Mutating a minibinder against a Hydrogenophaga DUF5625 protein

The target, a DUF5625 domain-containing protein from Hydrogenophaga: MLTAPLRIPMPLDKAGHKIDVTFDVPPPPKVSHSTGYFLGLRVLFAPSDPDRKIATIDAHPVEVRVTLHRMQDGKEVPVKIWNRVDVAKGYEPSRFESFSLRDGIAISRGSFSEHSGAPPGTPDASTYVVVFGGPGEQGPGRYRLRLETLKDIPQLKGFKAFLAYERGPDR

The starting design, a minibinder of 83 residues: MFDEKDVKEFFEKLKEFREKVKKAKNIEEVIEDVIAFLIFRRRFMRKNGIKFTEKFHISAESLVKLVRDAKDEEEIFRVLMGE

Backbone model:
């Protein structure tokens, strides 16, 4: 049985790639200021050209259909995933609102740090993190994540990436 | 606070990029220029002490639209720097 945090290899360049995993979420740390779990990608980059890989994935966001369920009393109970969506009209200054996923569809959004968002004390793994969204803190238990890539992105061929389901950094 | 020489260079690069976008028929014609400009932007921000967070993320499609539709380079700069 897999246990969060998850790190699952995921090709980024082809539509129709599927991930279907059931996993346990452990109790939260006794002392934590994290807002809970996020779902995203950790994209590995070569030390000599990190800016090009970062710009390329920012220019070609990954689009997925995703659902999350909690196993509860022998049933799968849907868990809401939230993302921030730019709702600005035209070229107005960016304005973000948080929404539950529309039709289960999420797109990757750029990193909120070059530190990969790893927990304190974890070595920075030369990675760039992009975020689909997250359920936040839903408590310990057994969960099932289903994900499918929705479009071909040939510019991302050969990118080494992992689907991540991890606690965000402490606040 | 931005270094004045860095800002001047940013506007020069932005002007060059904007001209290429205006001449393009579609995004595919400028996707490499988009990538180059995004690399330049990240380096500009790093050099000037700006931590890149998710609020600065912009897709290629949104960047091209911003560059085409904005009144001038100052408006583009304000948007890209989160002002």
């Amino acid at each position: 049985m897999l246990t969060a945090p998850l790190r699952i290899p995921m090709p980024l360049d082809k539509a129709g790639h599927k991930i279907d995993v059931t996993f346990d979420v452990p109790p939260p740390p006794k002392v934590s200021h994290s807002t809970g779990y996020f779902l995203g990608l950790r994209v590995l980059f070569a030390p000599s050209d990190p800016d090009r890989k970062i710009a390329t994935i920012d220019a070609h966001p990954v689009e997925v259909r995703v659902t999350l369920h909690r196993m509860q009393d022998g049933k799968e109970v849907p868990v809401k995933i939230w993302n921030r969506v730019d709702v600005a009209k035209g070229y107005e200054p960016s304005r973000f609102e948080s929404f539950s996923l529309r039709d289960g569809i999420a797109i990757s959004r750029g990193s909120f740090s070059e530190h990969s968002g790893a927990p304190p004390g974890t070595p920075d793994a030369s990675t760039y993190v992009v975020v689909f969204g997250g359920p936040g803190e839903q408590g310990p238990g057994r969960y099932r994540l289903r994900l499918e890539t929705l479009k071909d992105i040939p510019q991302l061929k050969g990118f080494k990436a992992f689907l991540a389901y991890e606690r965000g950094p402490d606040r | 606070m931005f270094d004045e020489k860095d800002v001047k260079e940013f506007f020069e690069k932005l002007k060059e990029f904007r001209e290429k976008v205006k001449k393009a028929k579609n995004i595919e014609e400028v996707i490499e220029d988009v990538i180059a400009f995004l690399i330049f932007r990240r380096r500009f921000m790093r050099k000037n002490g700006i931590k890149f967070t998710e609020k600065f993320h912009i897709s290629a499609e949104s960047l091209v639209k911003l560059v085409r539709d904005a009144k001038d380079e100052e408006e583009i700069f304000r948007v890209l720097m989160g002002e």

The site on the target includes a helical stretch from Asp51 to Ala59, strand residues such as Asp86, Arg109 and Gly110, and a loop around Tyr91. At the start, the binder's second helix lies against the helical stretch, the loop after it reaches the strands, and its third and fourth helices meet Tyr91. All structures and binding changes described here are computed predictions, and none has been measured.

The first design carries R42M, in the second helix. Between it and the starting design, neither is predicted to be the better binder. The binder's Arg42 rests against target Ile54, and methionine keeps that contact while also reaching Asp51 and Ala55. Elsewhere, binder Lys65 leaves target Gly90. Another long side chain can apparently stand in here, but the starting design stays.

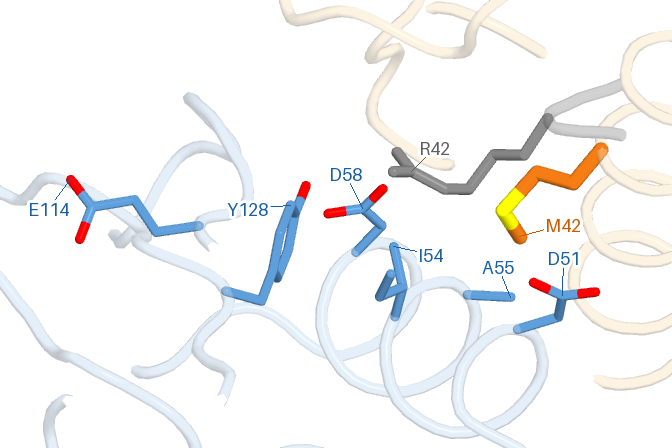
R42M beside target Asp51, Ile54 and Ala55, with the old side chain in gray, the new one in orange and target residues in blue. In every panel, a dashed line is a polar contact in that particular model; some don't hold up in repeat predictions, and the text doesn't count them.

E75D, in the fourth helix, seems inconsequential for predicted binding and is set aside. The binder's Glu75 lies against target Tyr91, which the shorter aspartate only grazes, so this contact probably contributes little.

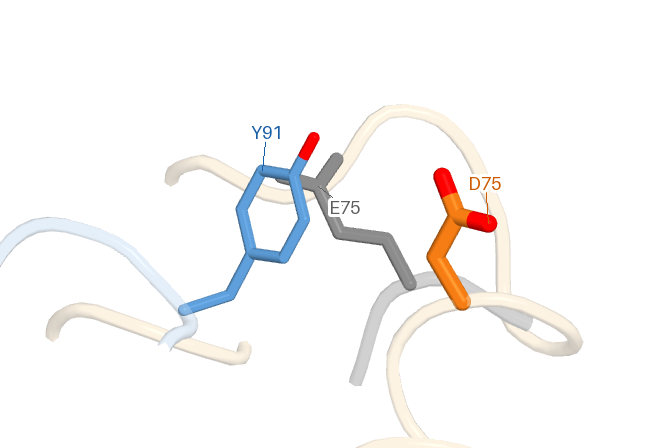
E75D with target Tyr91.

The V34I/L66I design brings no predicted gain and no loss, and is not kept. Binder position 34 has no lasting contact with the target as either residue. In the third helix, Leu66 touches target Tyr91, whereas isoleucine, which branches closer to the backbone, does not. Binder Ala60 and Asp69 also part from target Ala59 and Tyr91, respectively.

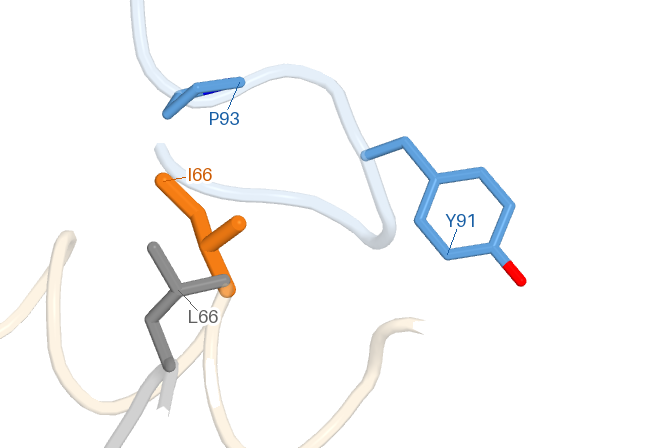
L66I with target Tyr91 and Pro93.

Of the V79F design and the starting one, neither is expected to bind better, so valine stays. From the binder's fourth helix, Val79 hardly reaches target Tyr91, while phenylalanine lies across Tyr91, Glu92 and Pro93. The contacts do not explain why this added packing earns nothing.

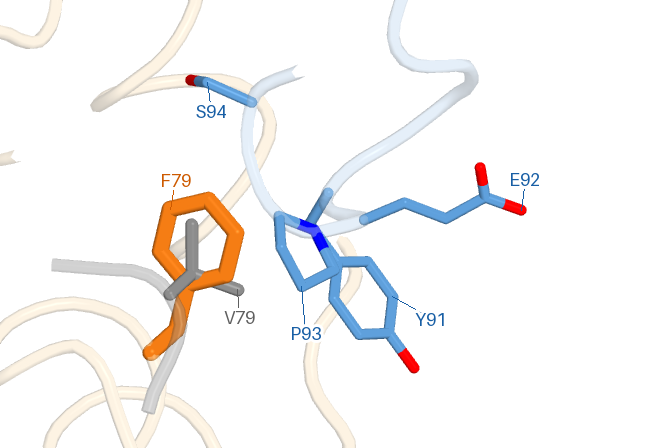
V79F with target Tyr91, Glu92, Pro93 and Ser94.

A70K, in the loop after the third helix, appears to make no difference to modelled binding and is left out. Lysine settles against target Tyr91, which alanine only brushes. Binder Glu54 gains a contact with target Ser111, while binder Lys65 loses its contact with Gly90.

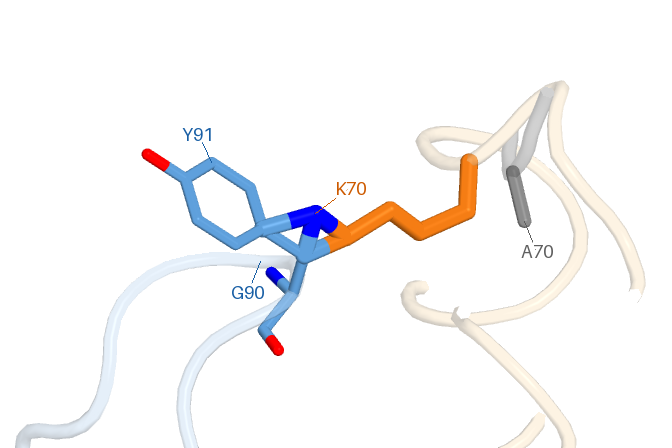
A70K with target Gly90 and Tyr91.

The F52N/E75Y design comes out about even in predicted binding, and the starting design remains the best so far. Binder loop position 52 has no steady partner before or after, and Tyr75 gives up the glutamate's contact with target Tyr91. The binder shifts on the target: its His57 trades packing against Gly110 for packing and a hydrogen bond with Ser111, and its Glu61 pairs with Arg109.

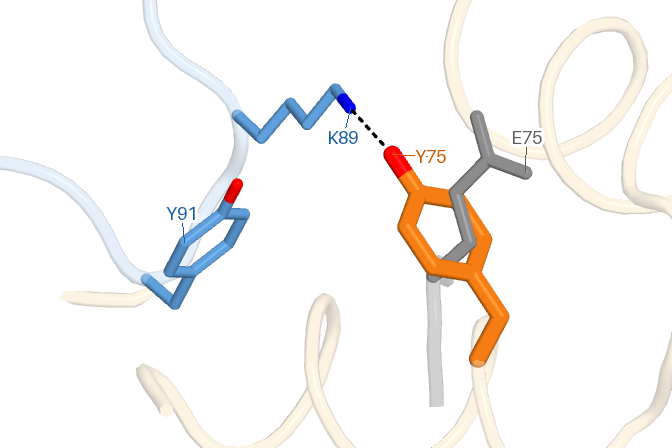
E75Y with target Lys89 and Tyr91.

Between the starting design and S62K, in the third helix, the better predicted binder is the mutant, which becomes the best design so far. The binder's Ser62 has no stable contact with the target. Lysine forms a salt bridge with target Asp86, lies along Tyr91, and hydrogen-bonds to Ser94 and the backbone of Glu92. Its length and positive tip likely suit this cluster of oxygen atoms. Elsewhere, binder Arg42 gains a hydrogen bond to target Tyr128, and binder Glu54 meets target Phe96 and pairs with Arg109.

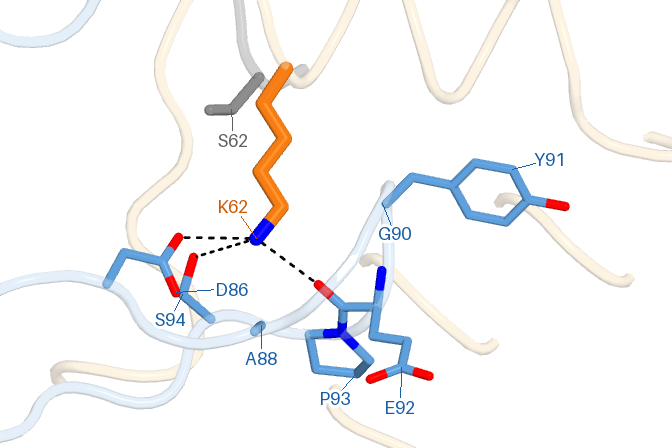
S62K with target Asp86, Tyr91, Glu92 and Ser94.

Placed in the S62K design, R42A is predicted to be unfavorable to binding and is discarded. In this background the binder's Arg42 touches target Ile54, forms a salt bridge with Asp58 and hydrogen-bonds to Tyr128. Alanine loses all of these and only skims Asp51. Binder His57 and Val79 also lose their links to target Ser94 and Pro93. Since methionine is tolerated in the starting design, reach may matter more here than charge.

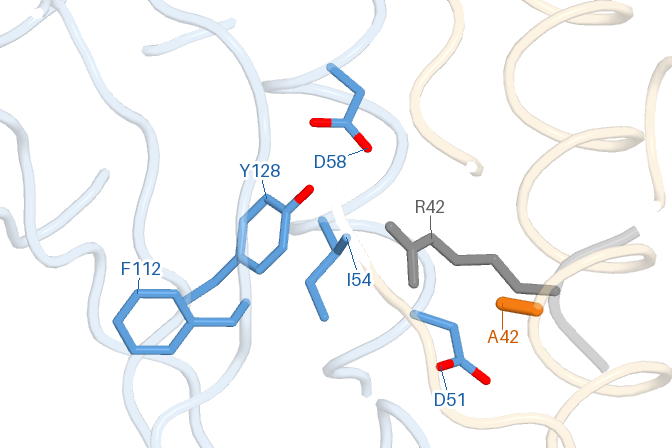
R42A with target Asp51, Ile54, Asp58 and Tyr128.

The H57Y design is a keeper, predicted to bind far better than S62K alone, and both mutations go forward. In the loop after the binder's second helix, histidine and tyrosine alike sit against target Asp58, Arg109 and Gly110, though the histidine's hydrogen bonds with Ser94 and Gly110 disappear. Binder Ile31 and Ile35 now reach target Ala59, and binder Glu54 exchanges target Phe96 for Ser111. Binder Glu32 and Arg42 lose their bonds to target Arg52 and Tyr128. The larger ring may fill the space better, but the contacts alone do not account for so large a gain.

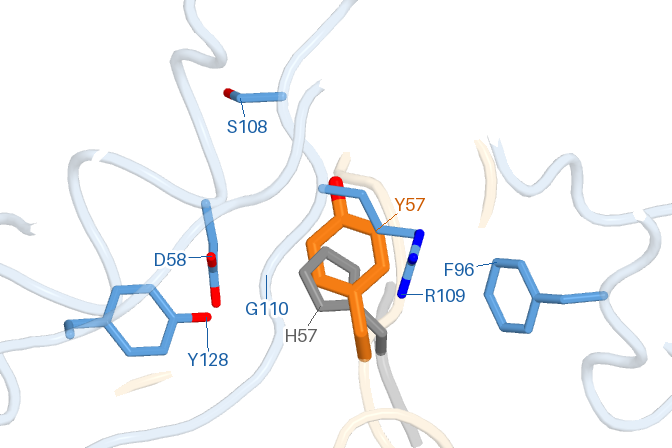
H57Y with target Asp58, Arg109 and Gly110.

Set against the best design so far, A36D/G82R is the better predicted binder, and the pair is carried forward. Neither original residue holds a contact with the target. Asp36, in the binder's second helix, forms a salt bridge with target Arg52, while Arg82, near the binder's C-terminus, only brushes target Pro93 and Ser94. The new charge pair is chemically sensible, but neither mutation is tested alone, so the credit belongs to them jointly.

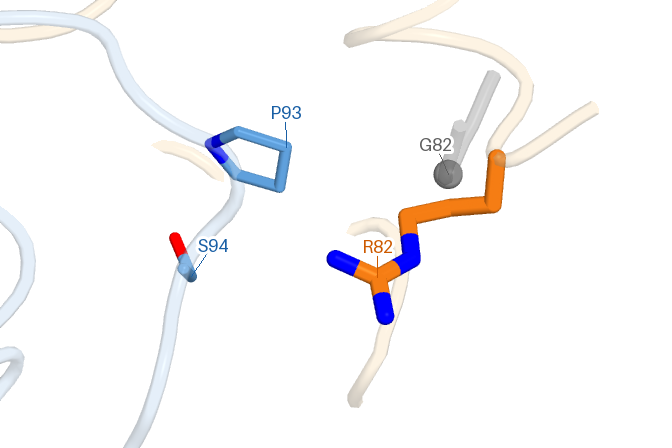
G82R with target Pro93 and Ser94.

K62E/D69E, added to the best design so far, is strongly unfavorable to computed binding and is rejected. Binder Glu62 loses the lysine's network and puts a negative charge near target Asp86, although it pairs with Arg109. Binder Glu69 stays against target Tyr91 and adds a hydrogen bond to it. The binder's Glu54 switches from target Arg109 to Arg84, its Ala60 meets Ala59, and its Lys65 and Ala70 leave Gly90 and Tyr91. Charge reversal at position 62 is a plausible cause given the S62K result, but its effect cannot be separated from that of D69E.

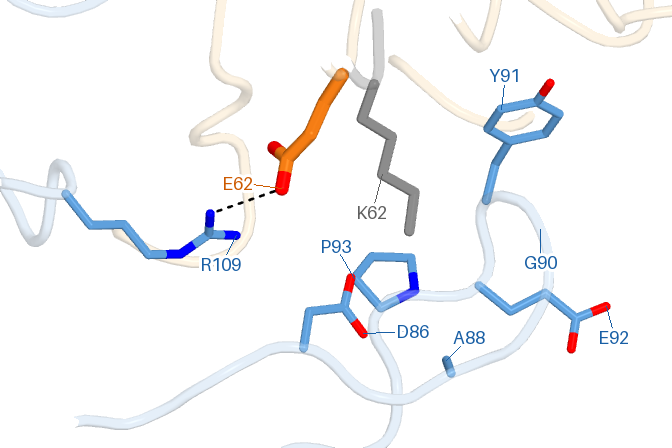
K62E with target Asp86, Tyr91 and Arg109.

The R46E design is one to drop, as it is predicted to bind far worse. Arg46, in the binder's second helix, forms a salt bridge with target Asp51, and glutamate sets a like charge beside that same residue. Attraction presumably turns into repulsion, and a restored pairing of binder Glu32 with target Arg52 does not make up for it.

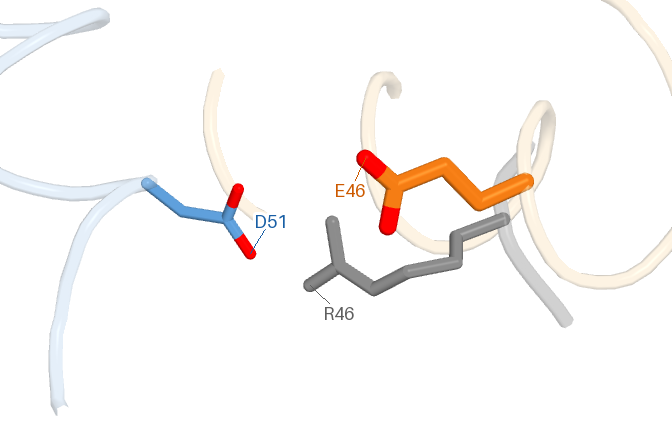
R46E with target Asp51.

Between E75K and the best design so far, the prediction favors neither, and glutamate stays. Both side chains lie against target Tyr91. Together with the aspartate and tyrosine results, this suggests that binder position 75 is fairly indifferent to charge and shape.

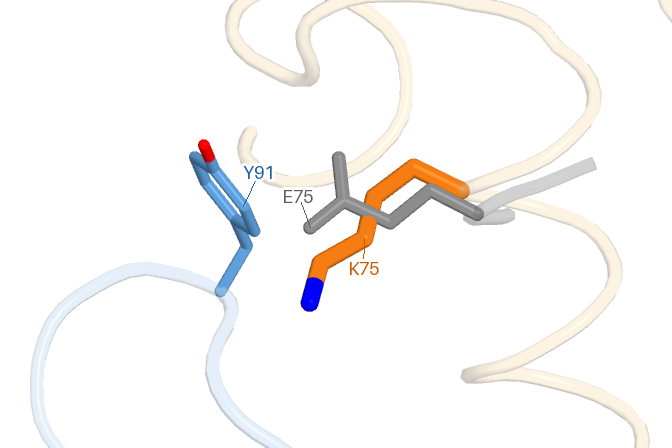
E75K with target Tyr91.

A60E, in the third helix, looks highly unfavorable to predicted binding and is not adopted. The binder's Ala60 makes only a glancing contact with target Ala59. With glutamate, the binder cannot be placed reliably on the target, so there are no new contacts to interpret. A larger, charged side chain may simply not fit there.

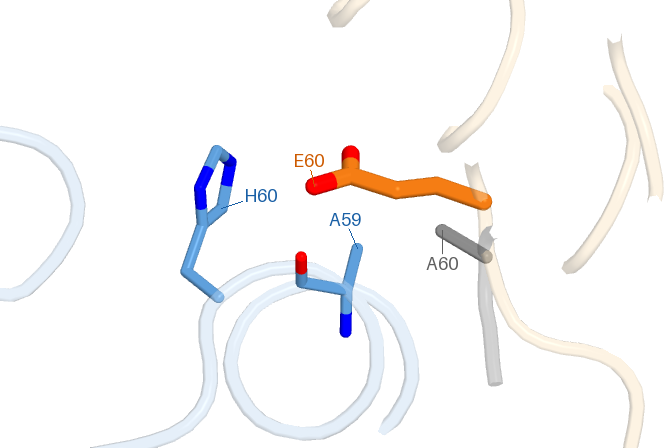
A60E with target Ala59 and His60.

The R42P design is dropped, with far weaker binding expected. Proline loses the arginine's packing against target Ile54 and its salt bridge with Asp58, and finds no lasting partner of its own. It also lacks the backbone NH that a helix uses for hydrogen bonding, so it may distort the binder's second helix.

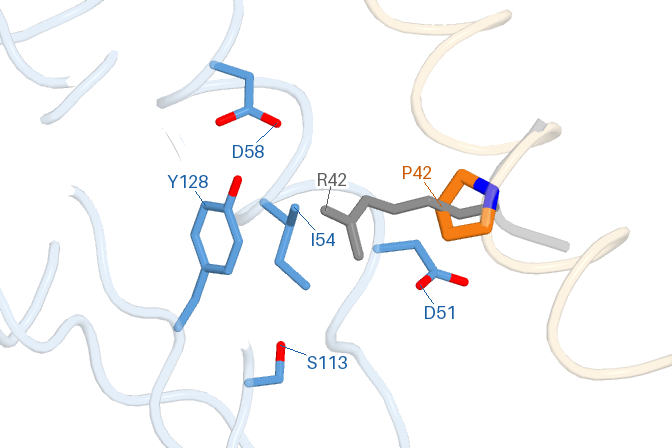
R42P with target Asp51, Ile54, Asp58 and Tyr128.

The best design overall carries A36D/H57Y/S62K/G82R and is predicted to bind far better than the start, with a confidently modelled interface. Its sequence: MFDEKDVKEFFEKLKEFREKVKKAKNIEEVIEDVIDFLIFRRRFMRKNGIKFTEKFYISAEKLVKLVRDAKDEEEIFRVLMRE

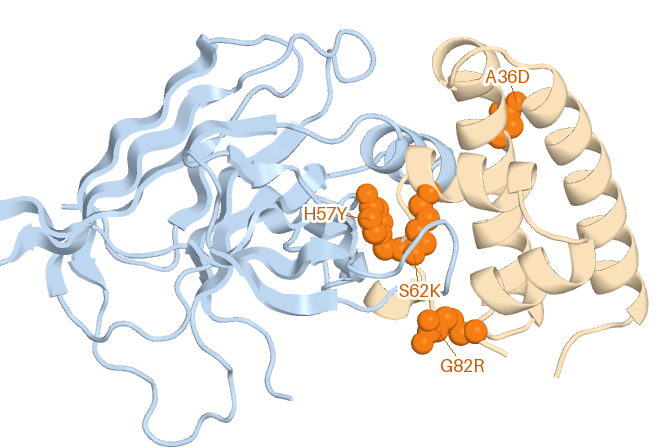
The whole final complex, with the target in pale blue, the binder in pale orange and the side chains that differ from the start as orange spheres.

Against this target, the predictions favor tyrosine at binder position 57, lying against target Asp58, Arg109 and Gly110, and lysine at binder position 62, reaching target Asp86 and the loop from Tyr91 to Ser94. Along the target's helical stretch, the favored binder offers hydrophobic Ile31, Ile35, Leu38 and Ile39, none of them varied here, and a long side chain at position 42 against target Ile54. Its charges complement the target's, with Arg46 facing Asp51 and the untested Arg43 facing Asp49 and Asp51. Binder Asp36, opposite target Arg52, is favored together with Arg82.

The predictions argue against acidic side chains facing target Asp51 and probably Asp86, alanine or proline at binder position 42, and glutamate in place of the small Ala60. They show little preference among the changes tried at binder positions 66, 70, 75 and 79, where adding or removing packing around target Tyr91 leaves modelled binding about the same.